Designing a minibinder against an SLT-domain transglycosylase-like protein

The target is a transglycosylase-like protein with an SLT domain, from Hyphomicrobiales.

Target sequence: MTAAEIEDLVGRTAQTYGIDPGLAKAIAWTESRFDRNRNSQQGARGPMQLMPATAEELGVIEICDPVANIDGGIRHLKLMLDEFQNPILAAAAYNAGAQAVYDNGGVPPFGETVRYVANVINRQMGLQVQHNKRTRGTSADTDPPSTNEMASDVIGARGSRFIKGVMQF

Starting binder: MSEYEEKGEYFILLIDQMISSKKDLPEDQVEAAKKVKEAILKGDEEEAKKILKEKFNISAEVFLMIVEEAIKMKKQ

In silico complex, binder last:
């Protein structure tokens, strides 16, 4: 399977489980860049980087098969979303484990986990900005303008109205 | 765009992502997200921190770390 086919399967599988396809794709990209053959030194496998113990708990028999790996990874993500009711916490739990989220009372302040969550959110936001641009277009998408220019007009303008009250740390 | 303005935009987008990513999001979390955005708009830092911790289980400190990393990674 190509990277494009893996991305599409992740999105379609997420829809089957009632999960936002953008979030699922962002996690899969962060885990493997949609590489069916991704193996970590810690033993994580495939497009969704399932640990063997997690795969066993989920009943995933062929962890290296991309279809089975993605189905198991999406089910694991669903468990984290159901557990934490928060996609930021769910992404942190997918990376660091559910116990780490409980032990820290939220997203663990680990550099790896913080970077992981940030990458997932940036990827998901990139997909959402592209979607909003298409919806923002008038009755027909006659000619797509530059994504950067359009994204700034739609999101930046609305964001700018709120910036005066932005918290300072 | 200033650094404060960019952080504010990421804060609001992250809040919107938290409430938009799940089909059956509880109504009280939707309302809490609106209150966090209002607190951010007013510059009420303590109210925003309180809501993030109580309703979303996120410390404001870690949330800012995530925002700063997200901005940094996007500029790569």

All structures and outcomes here are predicted by a model, and none has been measured in the laboratory.

1. The first mutant is K7I/E9Q/M73W, in binder helices 1 and 4. The starting design, our baseline, has no reliable placement on the target, so the old residues have no assignable contacts. The mutant ranks lower. It also lacks a dependable pose, leaving the drop unexplained.

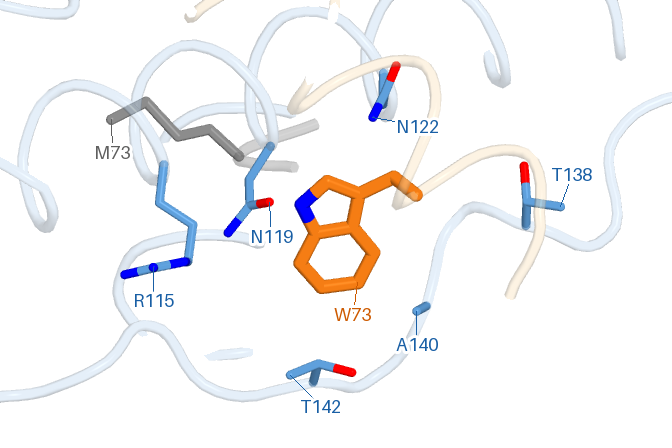
M73W near target R115, N119 and N122, with the old binder laid onto the new pose (old side chain gray, new orange, target residues blue). Throughout, dashed lines are the polar contacts of just the one model drawn; some don't hold up in repeat predictions, and the text doesn't count them.

2. E9K/L14M/I66G alters the same helices, again at residues without known partners. Predicted binding is reduced, and no clear pose emerges. Glycine may destabilize helix 4, but its effect cannot be separated from the other swaps.

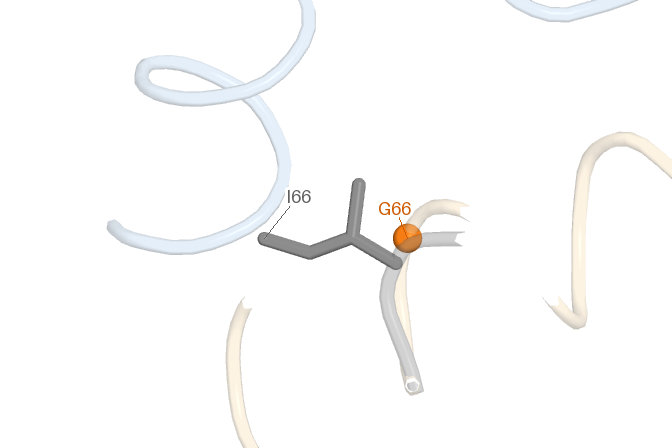
I66G, with the old binder laid onto the new pose and no target residue near enough to draw.

3. L14M/V62L exchanges hydrophobic residues whose contacts are likewise undefined. The pair is expected to hurt. The model still cannot place the binder, so it offers no structural reason.

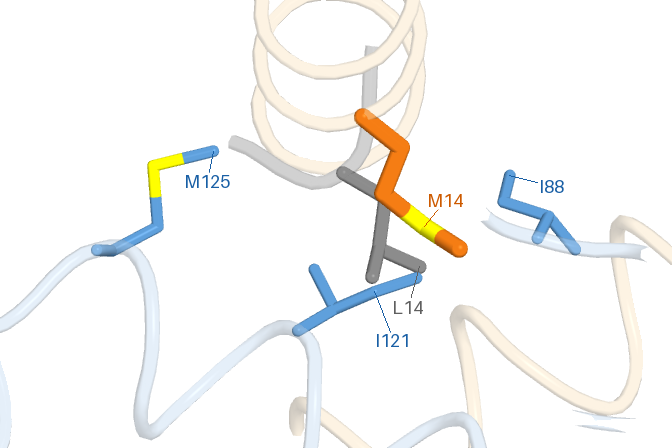
L14M beside target I88, I121 and M125.

4. L14F/I40S/I66F puts aromatic rings in helices 1 and 4 and a small polar residue in helix 2 of the unplaced baseline. By the model, this mutant is less likely to bind. Its pose remains uncertain, though added bulk or lost hydrophobic packing could contribute.

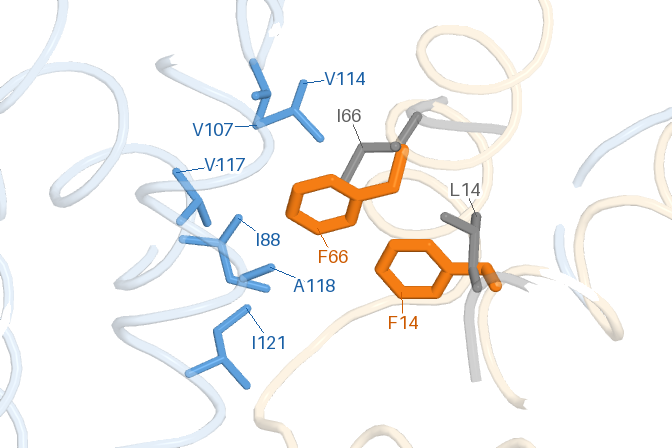
I66F and L14F near target I88, V117, A118 and I121, with the old binder laid onto the new pose.

5. Q17T/K22Q shortens a helix 1 side chain and removes a charge from the following loop, neither with established contacts. Predicted binding is improved, and this becomes the baseline. The binder now has a defined pose, with its T17 against target Q124 and its Q22 against target P87. A compact threonine or an uncharged loop residue may fit this surface better, but neither swap is tested alone.

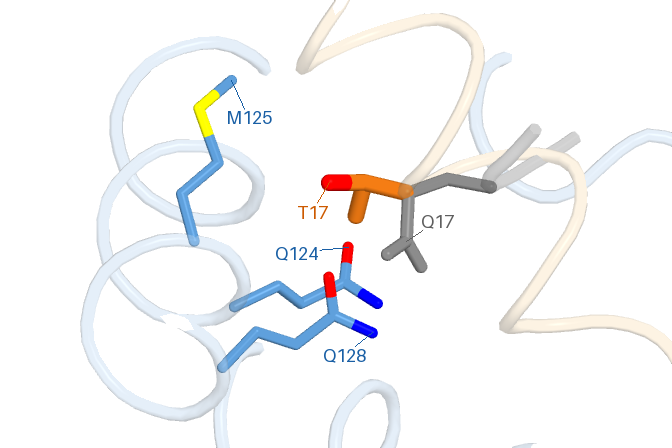
Q17T beside target Q124, M125 and Q128.

6. Y4G/E5D/I12Q changes helix 1 residues that make no consistent contact with the target. The mutant ranks far lower and loses its defined pose. Glycine and aspartate favor helices less than the residues they replace, and glutamine is more polar than isoleucine, so the binder's own fold may suffer.

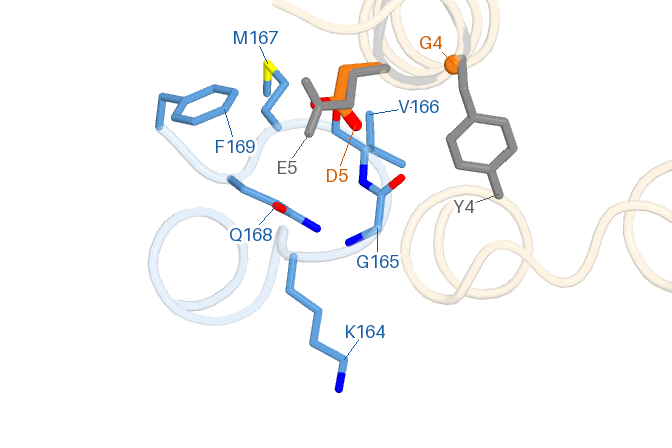
E5D and Y4G near target K164 through F169, with the mutant laid onto the baseline pose.

7. In L41F/M73H, the old L41 in helix 2 rests on target V166, while M73 in helix 4 lies against target R115, A118 and N119. The swaps are predicted to diminish binding sharply. No reliable pose survives. Rigid rings may fit poorly where the more flexible chains sat, at either site or both.

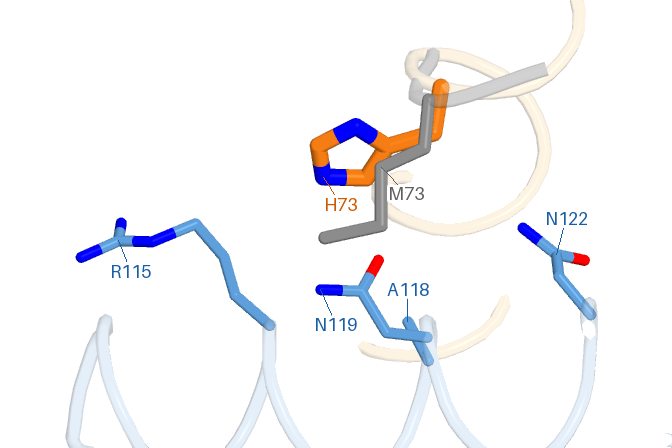
M73H beside target R115, A118, N119 and N122.

8. Y10F/L14E changes helix 1, where Y10 touches target M125 and L14 meets target I88 and I121. Predicted binding is greatly reduced, and the placement becomes uncertain. Forcing a charged glutamate against isoleucines is the likeliest cause, although loss of the tyrosine hydroxyl could also matter.

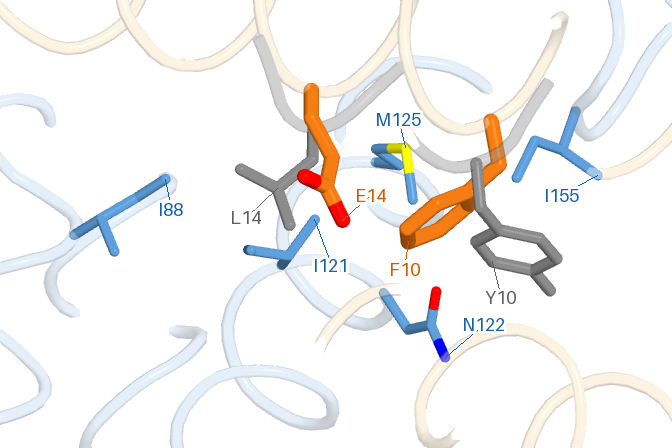
Y10F and L14E near target I88, I121 and M125.

9. E5D/N57A replaces binder E5, which has no regular target partner, and loop residue N57, which grazes target L89, G105 and G106. This mutant ranks lower and can no longer be placed reliably. Such faint contacts explain little, and the cost may lie in helix or loop geometry.

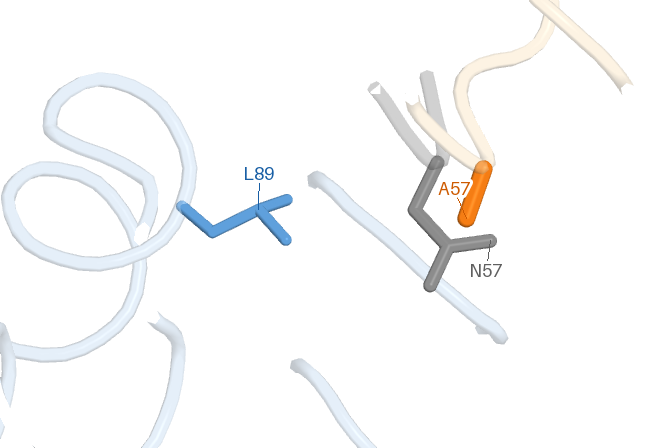
N57A near target L89, with the mutant laid onto the baseline pose.

10. Next comes Q22M/A70I. Binder Q22 rests on target P87, while A70 in helix 4 touches target A118 and hydrogen-bonds through its backbone to target N122. The pair is expected to help and joins the baseline. Binder M22 keeps the P87 contact, and I70 reaches target A118, I121 and M125, plausibly filling hydrophobic space that alanine left empty. The pose shifts, adding binder-to-target contacts from T17 to I121 and M73 to N122, plus a hydrogen bond from K74 to N122. Binder Y10 and L13 lose their packing against target M125, and binder L14 leaves target I88. Either swap could contribute to the gain.

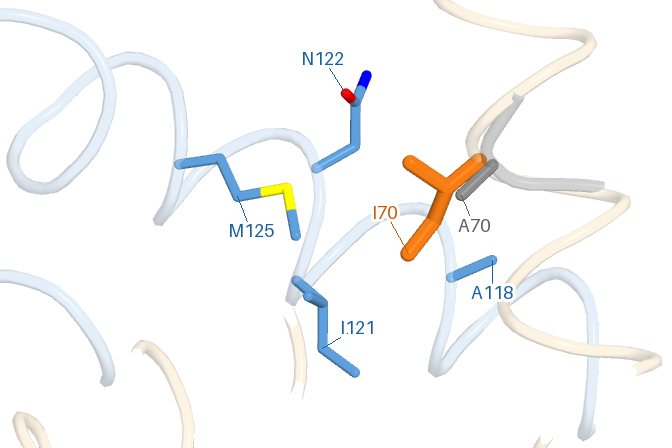
A70I among target A118, I121, N122 and M125, with the old binder laid onto the new pose.

11. L13K/T17Q alters helix 1, where L13 brushes target M125 and T17 lies against target I121 and Q124. The model finds the mutant less likely to bind. In a shifted pose, K13 still only brushes M125, Q17 adds M125 to the threonine's partners, and binder F63 meets target I88. Extra contacts need not help: a charge beside methionine, or a longer residue at 17, may cost more than they return.

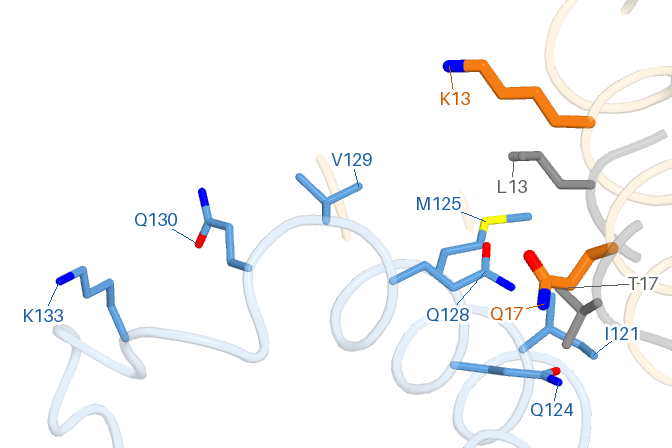
T17Q and L13K near target I121, Q124, M125 and Q128.

12. M1A/G43M swaps binder loop residues with no lasting target contact. Predicted binding is reduced. The pose moves, but neither new residue engages the target, so contacts do not explain the result. The loop may need glycine's flexibility.

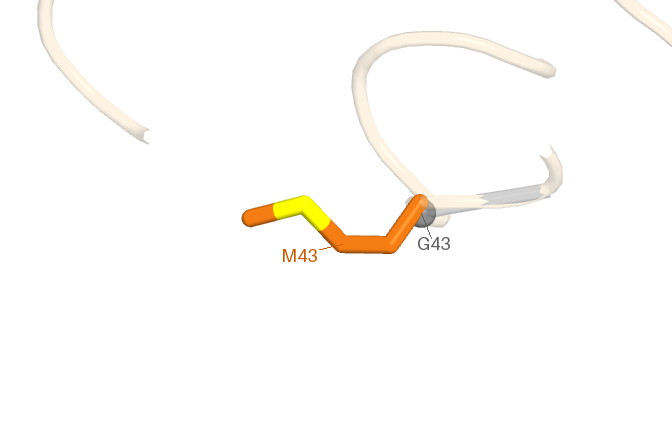
G43M, with the old binder laid onto the new pose and no target residue within drawing range.

13. M1Q/M73E replaces the unengaged binder M1 along with M73, which nestles against target A118, N119 and N122. The swaps are expected to hurt. E73 only skims N119 and N122, and binder K74 loses its hydrogen bond to N122. Binder L13, L14 and M22 gain packing against target M125, I88 and L81, respectively, but this apparently fails to offset the loss of methionine's nonpolar surface at 73.

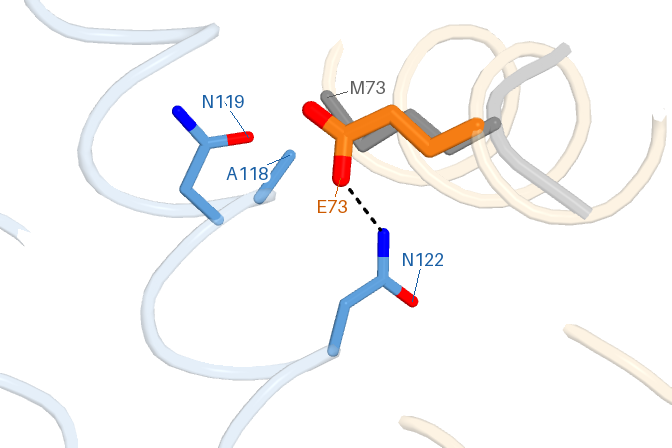
M73E beside target A118, N119 and N122, with the old binder laid onto the new pose.

14. In Y4L/L64W, the old Y4 now touches target M167, while L64 in helix 4 has no consistent partner. Predicted binding is essentially unchanged, and the baseline stays. Neither new residue holds a target contact, and a shift brings binder L14 against target I88. The tyrosine contact may be dispensable, or the changes may cancel.

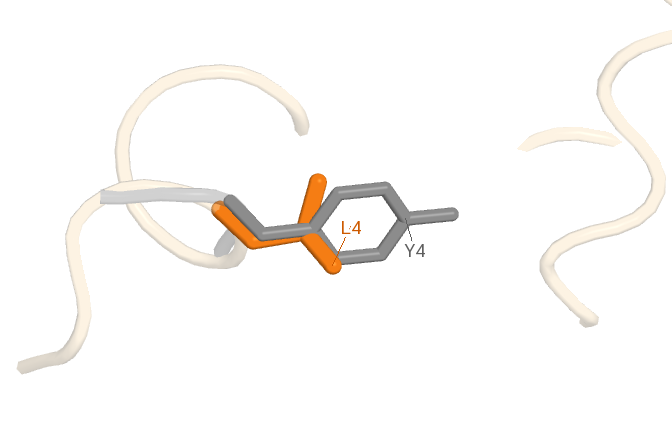
Y4L, with the old binder laid onto the new pose and no target residue close enough to show.

15. S20A/Q29K/K49S spans helices 1 to 3. Binder S20 lightly touches target D20 and Q128, binder Q29 grazes target Q85, and binder K49 has no stable contact. The swaps are predicted to boost binding and are carried forward. A20 and K29 keep the same faint contacts, S49 brushes target F169, and binder L14 regains target I88. That packing, or alanine's preference for helices, may help, but no single swap can be credited.

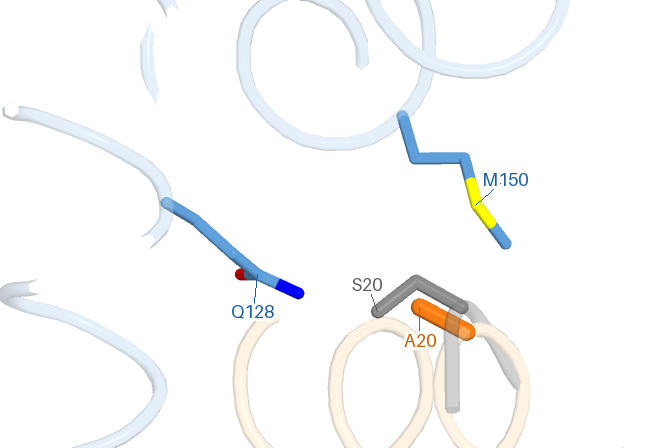
S20A near target Q128 and M150, with the old binder laid onto the new pose.

16. K23P/V30K changes loop residue K23, which skims target G18, and helix 2 residue V30, which does not engage the target. The mutant ranks lower. Neither new residue holds a contact, although binder M22 gains target Q85 and N86, and binder K29 hydrogen-bonds to the Q85 backbone. These gains do not explain the decline, which may reflect strain within the binder.

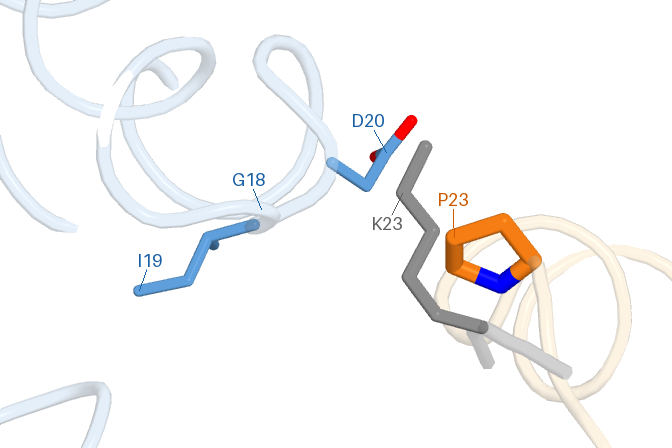
K23P beside target G18, I19 and D20.

17. In L13F/A20S/K74M, the old L13 rests on target M125, A20 grazes target D20 and Q128, and K74 both touches and hydrogen-bonds to target N122. Predicted binding is greatly reduced. F13 meets target M125 and F162, S20 hydrogen-bonds to Q128, and M74 leaves N122 for target R161. As the pose shifts, binder F11 and E45 lose target F169, and binder L41 loses target F162. The missing lysine hydrogen bond, or displacement by the larger ring, could be responsible.

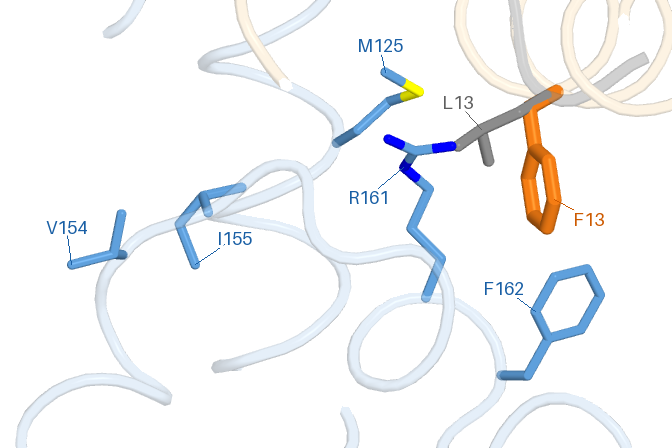
L13F near target M125, R161 and F162.

The best design is mutant 15, which ranks far higher than the start and carries Q17T/S20A/K22M/Q29K/K49S/A70I.

Final binder: MSEYEEKGEYFILLIDTMIASMKDLPEDKVEAAKKVKEAILKGDEEEASKILKEKFNISAEVFLMIVEEIIKMKKQ

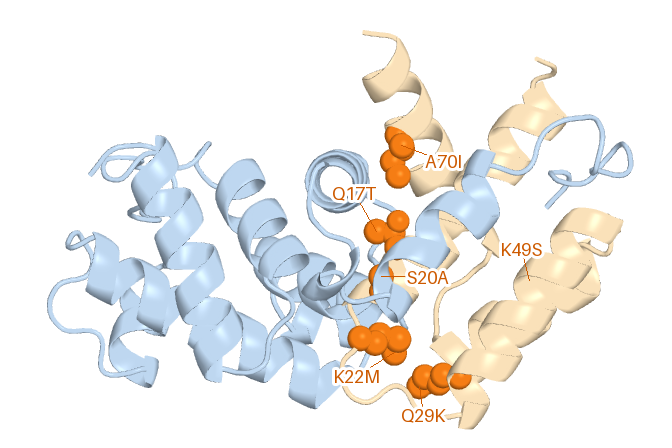
The final complex, with the target pale blue, the binder pale orange and side chains that differ from the start as orange spheres.

The predictions favor nonpolar binder side chains over target P87, I88, A118, I121 and M125. Binder L13, L14, M18, M22 and I70 supply them, alongside a compact T17 against target I121 and Q124. Around target N122, they favor a flexible methionine at binder position 73 and a hydrogen-bonding lysine at 74. These preferences are inferred from combined swaps.

The target's C-terminal stretch provides another surface in the model. Its M167 and F169 take hydrophobic binder F11 and L64, and its F162 takes binder L41. Binder glutamates add polar links: E5 to target S160, E9 in a salt bridge to target R161, and E45 to the backbone of target M167 and Q168.

The predictions argue against charges at binder positions 13, 14 and 73, against aromatic replacements at 13, 41 and 73, and against swaps likely to unsettle the binder's helices or loops, even away from the interface.